Substitutions in a nanobody against a four-helix bundle protein

The starting design is a nanobody (VHH) modelled against a four-helix bundle protein from the Microgenomates group, where it sits over a loop and the neighboring helices. All structures and binding effects described here are computed rather than measured.

Target sequence: MKTYDIHERIYKFTVRVIVLVNKLPKTPSNLVIITQILRSVTSMGANDQEADGTLTKKDFINKFGIVRKENKETNFWLRLIADTNSKEIEKEAIEILAEGKELVAIISSILNKTRKK

Starting nanobody: QVQLVESGGGSVQAGGSLRLSCAASGNIRSISLFGWFRQGPGKEREGVASIRPARGTTYYTDSVKGRFTISQDNAKNTIYLQMNSLKPEDTAMYFCAGITERNALTGLMEDYNYWGRGTQVTVSS

Predicted complex (target, then binder):
């Protein structure tokens, strides 16, 4: 597995979320969710970029910990989107959420390995 | 195997500039992350900057951010560290290093496989 595979997966996840969000009807609830999920997923992507190539364990754990936190929040918003929109939106949101959950597990494993170093 | 050779060190007055070079040879395409490290008198070796050759992305420690720039010249297989606004605290032996592990997410010192011999930088007040 390449050193940048997780970074590329996170970037692609970010893109998939943004593309889904652009499809949402502009209902009052969706407008709130759109604002929140765009903040969390873009923060996830940006903090991932800042964690890349860090030179201390402390800096990596701090930045990548934020990635995990924002990933979990994004997953929550994806679940709300799935539960409150059309069947077509639900299907896409659930597929993206499945990747988001896998990413939380991978990121958690990476953080645990880094702490034990 | 990879070999890394630093050059460009020297003495300079505070506020001055120096450009360090790291010439890479051998199986350099196996390097996933290049880093500059430094070790001051009586201090532990510490990271300064890193660059991912494939993406061109960079990282800097807070103490050098805005003053130092890491860059690469793929045609010459050379990594540079441009050091501006130098301070006496920057006085150190500077080392170039590389990681060959494809899944290395960080540039932690213990993960570097290849190290140069170092080049001395001395900044007088």
């Amino acid at each position: 597995m390449k050193t940048y595979d997780i970074h590329e997966r996170i970037y692609k996840f970010t893109v998939r979320v943004i593309v889904l969000v652009n499809k949402l009807p502009k209902t009052p609830s969706n407008l709130v969710i759109i604002t929140q999920i765009l903040r969390s997923v873009t923060s996830m992507g940006a903090n991932d970029q800042e964690a890349d190539g860090t030179l201390t364990k402390k800096d990596f754990i701090n930045k990548f910990g934020i990635v995990r936190k924002e990933n979990k929040e994004t997953n929550f918003w994806l679940r709300l989107i799935a539960d409150t929109n059309s069947k077509e939106i639900e299907k896409e949101a659930i597929e993206i959420l499945a990747e988001g959950k896998e990413l939380v597990a991978i990121i958690s494993s990476i953080l645990n390995k880094t702490r034990k170093k | 195997q990879v070999q890394l050779v630093e050059s460009g060190g020297g003495s300079v007055q505070a506020g001055g500039s120096l450009r360090l070079s790291c010439a890479a040879s051998g199986n350099i395409r196996s390097i996933s992350l290049f880093g500059w490290f430094r070790q001051g008198p009586g201090k532990e070796r510490e990271g300064v900057a890193s660059i991912r050759p494939a993406r061109g992305t960079t990282y800097y420690t807070d103490s050098v951010k805005g003053r130092f720039t890491i860059s690469q010249d793929n045609a010459k297989n050379t990594i540079y560290l441009q050091m501006n606004s130098l301070k006496p605290e920057d006085t150190a032996m500077y080392f170039c290093a590389g990681i060959t592990e494809r899944n290395a997410l960080t540039g932690l010192m213990e993960d570097y496989n290849y190290w140069g011999r170092g080049t001395q930088v001395t900044v007088s007040s």

Numbering is sequential along each chain, with no antibody scheme. In CDR1, Leu33 rests on target Gly53. In CDR2, Ser50 hydrogen-bonds to that glycine's backbone, Arg52 and Thr57 engage target Asp52, and Arg55 pairs with target Glu8. Binder Tyr59 covers target Gly53 to Leu55 and hydrogen-bonds to target Asp59. In CDR3, Leu105 and Thr106 meet the helices, Gly107 and Leu108 follow the loop, and Asp111 pairs with target Lys117.

Each candidate is built on and compared with the reference, the best design so far, which is initially this nanobody.

1. The candidate p.Arg52Glu + p.Asn103Gln is a poorer predicted binder. Binder Arg52 forms a salt bridge with target Asp52 in the reference, while Asn103 only grazes target Thr3. Glutamate would replace attraction with repulsion, a plausible cause, but the candidate cannot be placed reliably and the two effects cannot be separated.

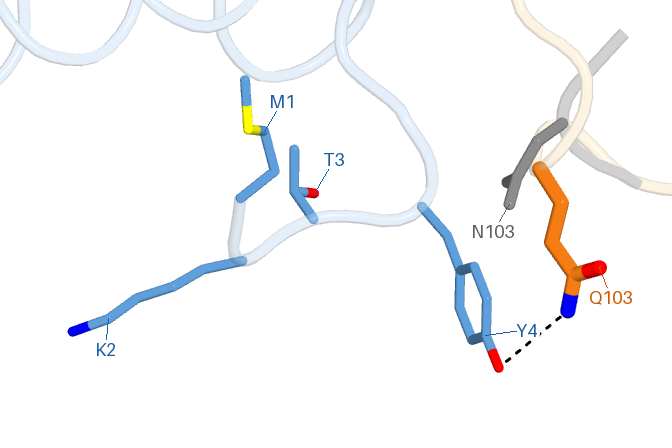
Binder p.Asn103Gln near target Met1 to Tyr4, with the old side chain in gray, the new one in orange and target residues in blue. Throughout, dashed lines are the polar contacts of just the one model drawn; the discussion ignores those that don't recur across predictions.

2. Combining p.Arg55Phe + p.Asn103Gln is computed to be unfavorable. Phenylalanine cannot keep the salt bridge from binder Arg55 to target Glu8, and glutamine lengthens a side chain at the edge of the interface. With no dependable pose, it is unclear which matters, although both candidates so far share the glutamine.

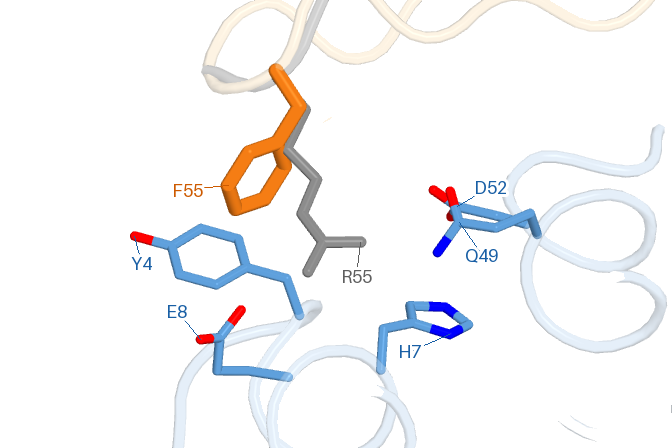
Binder p.Arg55Phe, laid onto the earlier design's pose, near target Tyr4, His7, Glu8, Gln49 and Asp52.

3. With p.Thr57Val + p.Gly107Lys, the nanobody is less likely to bind, by the model. Valine lacks the hydroxyl through which binder Thr57 bonds to target Asp52. Binder Gly107 lies backbone to backbone with target Thr54, where a long, charged lysine may be hard to accommodate. Both explanations are tentative, since the model settles on no clear arrangement.

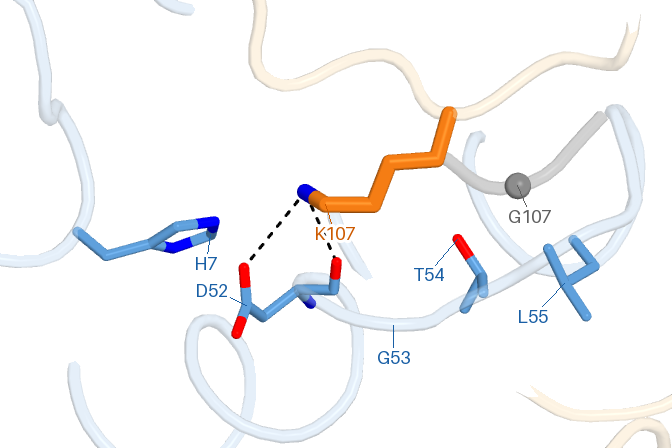
Binder p.Gly107Lys beside target His7 and Asp52 to Leu55.

4. The pair p.Leu105Phe + p.Gly107Thr is predicted to boost binding and becomes the reference. Binder Leu105 touches target Ile6, His7, Phe60 and Ile110 and bonds to the Gly53 backbone; Phe105 keeps only Ile110. Binder Thr107, however, hydrogen-bonds to the backbone of both target Gly53 and Thr54, and binder Phe37 and Ser50 now meet target Leu55. A closer fit around the loop may outweigh the costs, which also include losing binder Thr57's hydrogen bond and bringing binder Asp62 near the like charge of target Asp59.

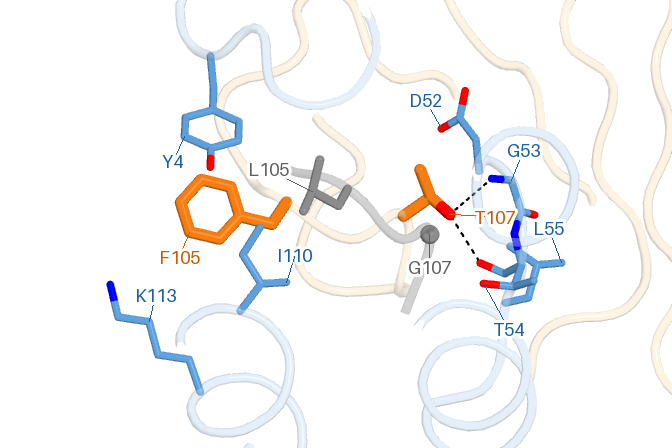
Binder p.Leu105Phe + p.Gly107Thr with target Tyr4, Asp52 to Leu55, Ile110 and Lys113.

5. For p.Arg52Ser + p.Tyr59Trp, the result is a large predicted loss. Serine gives up the salt bridge to target Asp52. Tryptophan is bulkier than the tyrosine lying along the target loop and has no hydroxyl to offer target Asp59. Two anchors may thus be disturbed at once, though no trustworthy pose is available to confirm it.

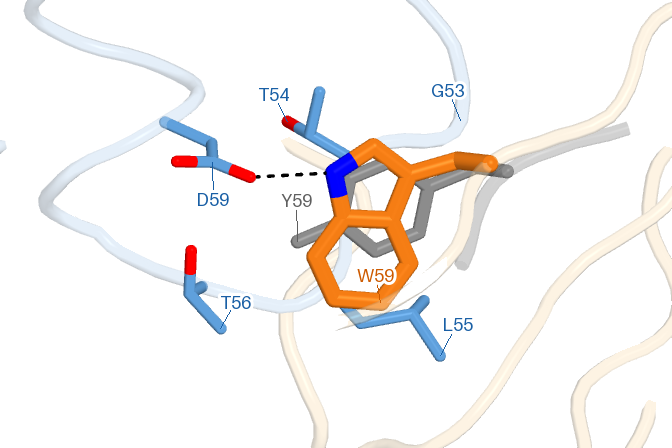
Binder p.Tyr59Trp with target Gly53 to Thr56 and Asp59.

6. Introducing p.Leu108Glu + p.Glu110Trp is computed to be strongly unfavorable. In the reference, binder Leu108 lies against target Leu55, Thr56 and Lys57, whereas binder Glu110 hardly reaches target Lys117. The candidate's placement is uncertain, but burying a carboxylate in place of leucine could be costly, and the large indole may also fit poorly.

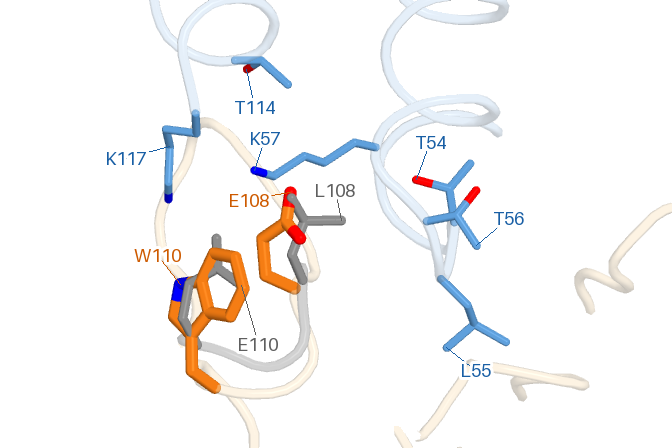
Binder p.Leu108Glu + p.Glu110Trp with target Thr54 to Lys57, Thr114 and Lys117.

7. Together, p.Arg102Asn + p.Phe105Met are predicted to diminish binding. Binder Arg102 forms a second salt bridge to target Asp52 in the current reference, while the neutral asparagine touches target Met1 instead. Methionine preserves the contact with target Ile110. The lost charge pair is the more visible explanation, though removing the aromatic ring may contribute.

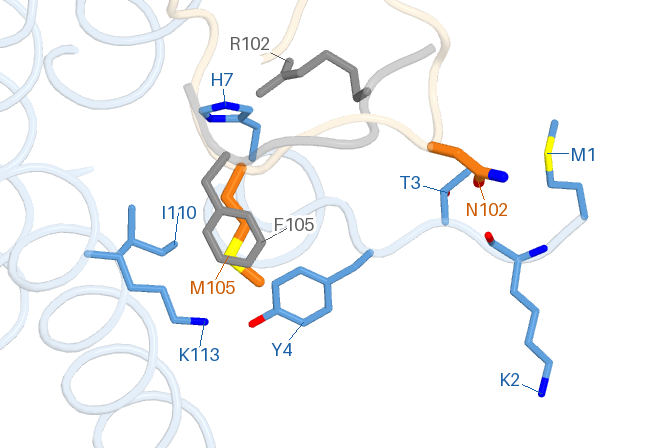
Binder p.Arg102Asn + p.Phe105Met with target Met1 to Tyr4, His7, Ile110 and Lys113.

8. The candidate p.Leu33Phe + p.Ala104Ser is a better predicted binder, and both substitutions carry forward. Where binder Leu33 meets only target Gly53, the broader phenyl ring also covers Asp52. Binder Ser104 adds a hydrogen bond to target Lys117 where alanine has no lasting contact, and Phe105 gains target Thr3. Either substitution, or both, could supply the benefit.

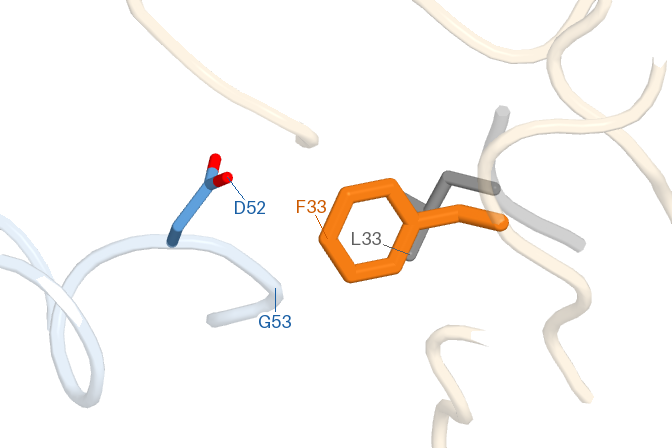
Binder p.Leu33Phe beside target Asp52 and Gly53.

9. With p.Thr100Leu + p.Asn113Asp, predicted binding is essentially unchanged, and the reference stays. Neither CDR3 position holds a steady contact with the target before or after. That may be why added hydrophobic bulk and a new negative charge have so little net effect.

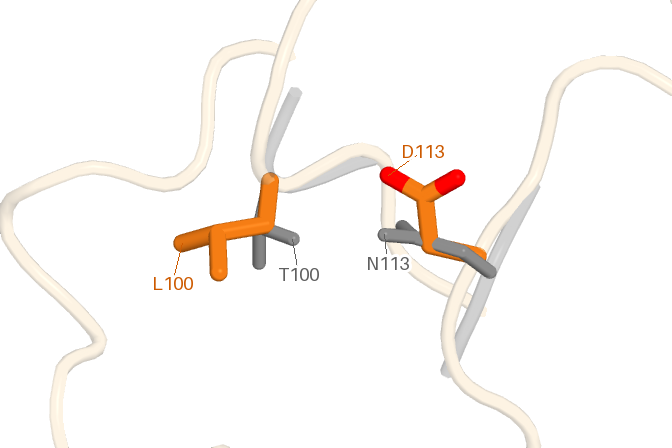
Binder p.Thr100Leu + p.Asn113Asp, with no target residue close enough to draw.

10. The combination p.Ser32Gly + p.Met109Leu is computed to be about neutral and is not retained. It removes a small CDR1 side chain and exchanges one hydrophobic CDR3 residue for another. Both positions adjoin interface residues in sequence, yet neither engages the target consistently in either form.

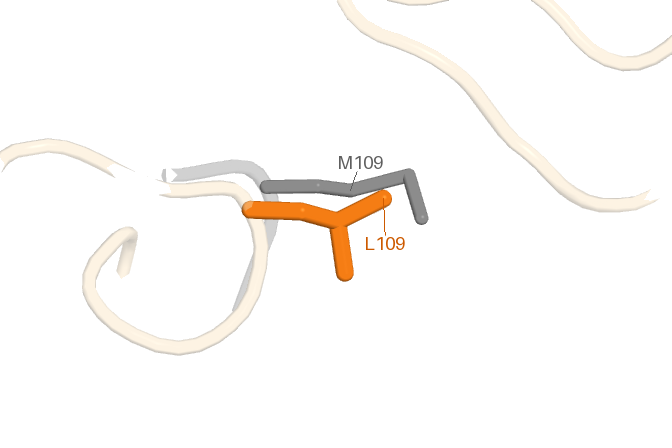
Binder p.Met109Leu, with no target residue near enough to appear.

11. Making p.Arg55Lys + p.Thr107Ala leaves predicted binding about level, so the reference stands. Binder Arg55 by now only brushes target Gln49, while lysine finds a salt bridge with target Asp5. Binder Ala107 still touches target Gly53 but lacks threonine's hydrogen bonds; the Arg102 salt bridge and some packing by binder Ser50 and Tyr59 also disappear. Gains and losses may offset each other.

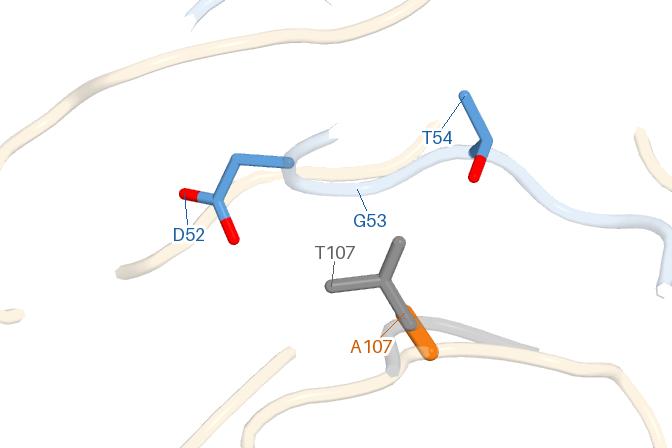
Binder p.Thr107Ala beside target Asp52, Gly53 and Thr54.

12. A nanobody carrying p.Phe33Leu + p.Ser50Asp is far less likely to bind, by the model. Binder Leu33 keeps neither of the ring's contacts. Binder Asp50 sits against target Gly53 and Leu55 without serine's hydrogen bond, and binder Phe37 and Tyr112 both lose target Leu55. A charge in this close-packed spot plausibly unsettles the fit around the loop, compounding the loss of the ring.

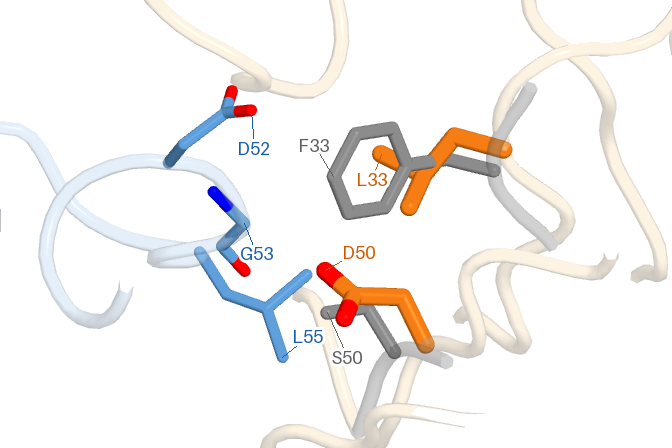
Binder p.Phe33Leu + p.Ser50Asp with target Asp52, Gly53 and Leu55.

13. From p.Arg55Phe + p.Thr100Leu comes a predicted gain, making this the new reference. Neither new side chain contacts the target steadily. Elsewhere, binder Phe105 gains a backbone hydrogen bond to target His7, while Ser104 loses its bond to target Lys117. These contacts do not readily explain the result. Both substitutions appear without benefit in other pairings, in candidates 2 and 9, so context seems to matter.

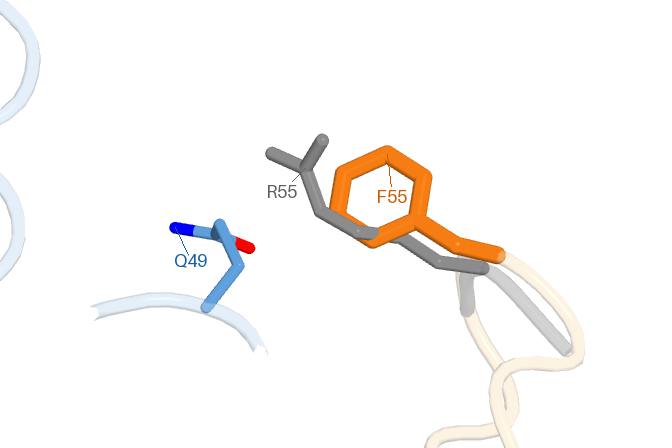
Binder p.Arg55Phe near target Gln49.

14. The pair p.Arg52Asn + p.Arg102Val is predicted to diminish binding sharply. Both binder arginines form salt bridges with target Asp52; asparagine scarcely reaches it, and valine makes no lasting contact. The bond from binder Phe105 to target His7 also goes. Together with candidates 1, 5 and 7, this suggests that positive charge around target Asp52 is important.

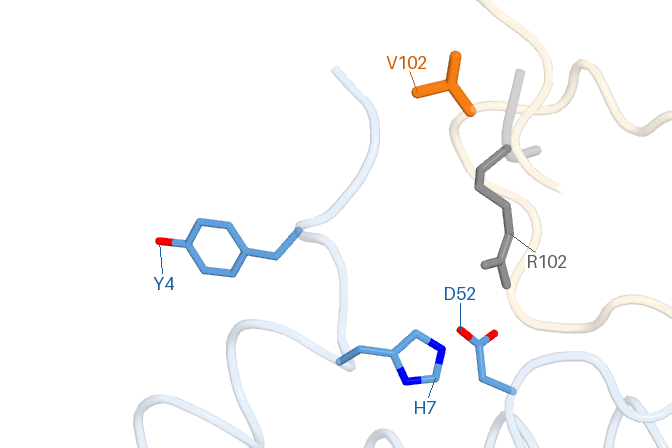
Binder p.Arg102Val with target Tyr4, His7 and Asp52.

15. The candidate p.Ser50Gly + p.Thr106Leu is a much poorer predicted binder. Glycine loses serine's hydrogen bond to target Gly53 and most of its contact with Leu55, while leucine, like threonine, rests on target Phe60. Binder Phe33, Phe37 and Tyr59 each shed a loop contact, despite new contacts from Tyr59 to target Asp52 and Phe105 to target Ile6. Losing serine is a likely cause, but the larger leucine could also shift the fit.

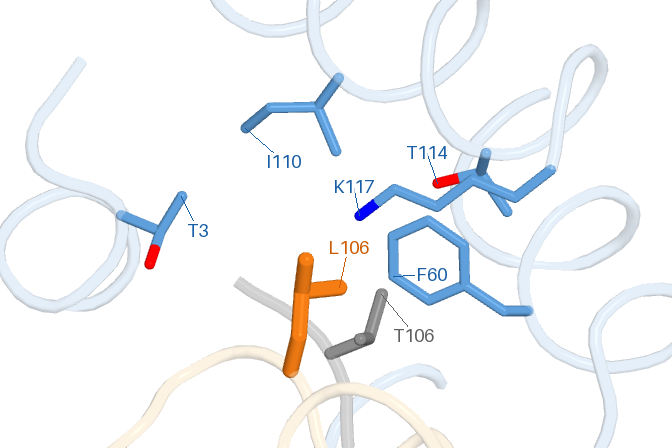
Binder p.Thr106Leu with target Thr3, Phe60, Ile110, Thr114 and Lys117.

16. Pairing p.Tyr59Asn + p.Ser104Asp gives a predicted loss. Asparagine bonds to the backbone of target Gly53 but lacks tyrosine's reach to target Leu55 and Asp59. Binder Leu108 also loses target Leu55, and Phe105 its bond to target His7. A new salt bridge from binder Asp104 to target Lys117 apparently cannot make up for the reduced coverage.

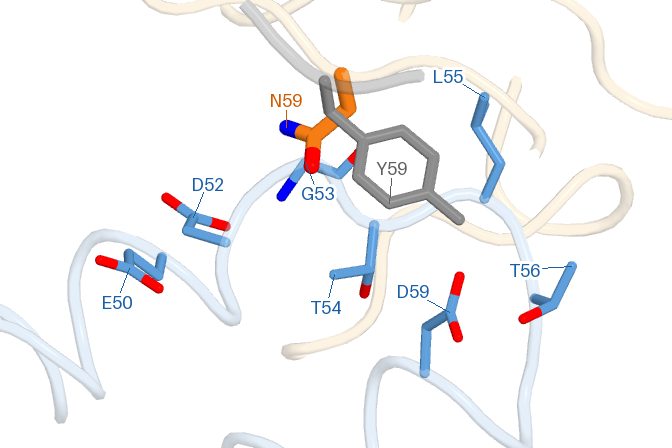
Binder p.Tyr59Asn with target Glu50, Asp52 to Thr56 and Asp59.

17. The combination p.Tyr59Val + p.Phe105Met is computed to be unfavorable. Of tyrosine's partners, valine retains only target Gly53, and binder Tyr112 loses target Leu55. Binder Met105 lacks the hydrogen bond to target His7 but spreads across target Thr3, Ile6, His7, Phe64 and Ile110. Wider packing on the helices does not seem to compensate for a looser hold on the loop.

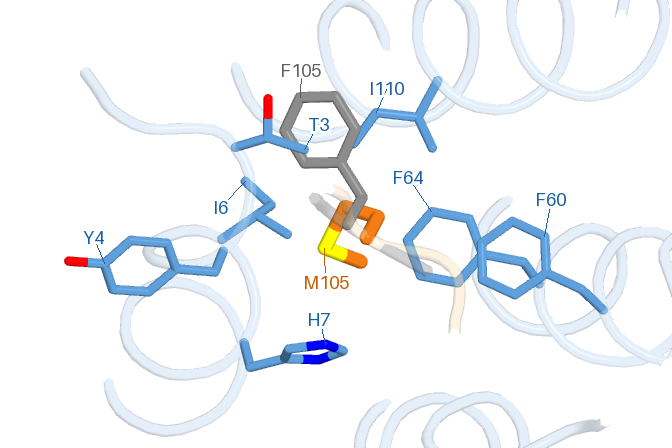
Binder p.Phe105Met among target Thr3, Tyr4, Ile6, His7, Phe60, Phe64 and Ile110.

The best design overall is candidate 13, which carries p.Leu33Phe + p.Arg55Phe + p.Thr100Leu + p.Ala104Ser + p.Leu105Phe + p.Gly107Thr. It is a far better predicted binder than the starting nanobody, and its interface is modelled with confidence.

Final sequence: QVQLVESGGGSVQAGGSLRLSCAASGNIRSISFFGWFRQGPGKEREGVASIRPAFGTTYYTDSVKGRFTISQDNAKNTIYLQMNSLKPEDTAMYFCAGILERNSFTTLMEDYNYWGRGTQVTVSS

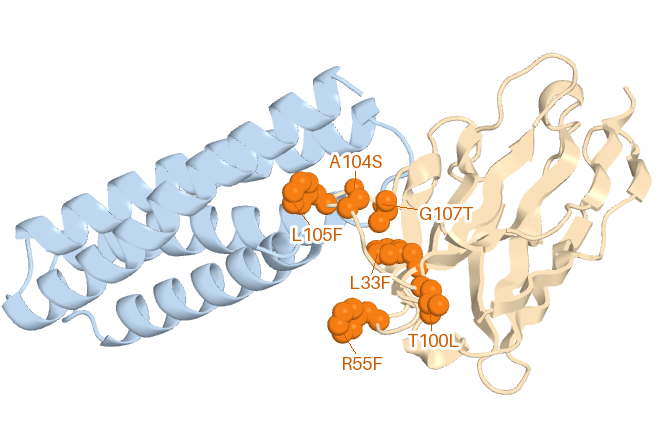
The whole final complex, with the target in pale blue, the binder in pale orange and side chains that differ from the start as orange spheres.

The predictions favor a binder that closely surrounds the target loop from Asp52 to Thr56. Because substitutions come in pairs, preferences at single positions remain inferences. Target Asp52 is best met by positive side chains, here binder Arg52 and Arg102. The backbone around target Gly53 and Thr54 suits small hydroxyl-bearing residues, binder Ser50 and Thr107, although alanine at 107 is tolerated alongside binder Lys55. Aromatic rings cover the loop, with phenylalanine favored at binder position 33 and tyrosine at 59, where it also hydrogen-bonds to target Asp59.

The favored design also gives target Leu55 hydrophobic neighbors in binder Phe37, Leu108 and Tyr112. On the helices, binder Phe105 meets target Ile110 and His7, and binder Thr106 meets target Phe60. Binder Phe55 and Leu100 accompany a predicted gain without an evident contact role.

The predictions argue against removing or reversing the charges facing target Asp52, placing acids at binder positions 50 or 108, putting glycine at 50 or lysine at 107, and exchanging binder Tyr59 for a smaller or bulkier residue. They favor keeping the loop covered over trading that coverage for an outlying salt bridge or more helix contact.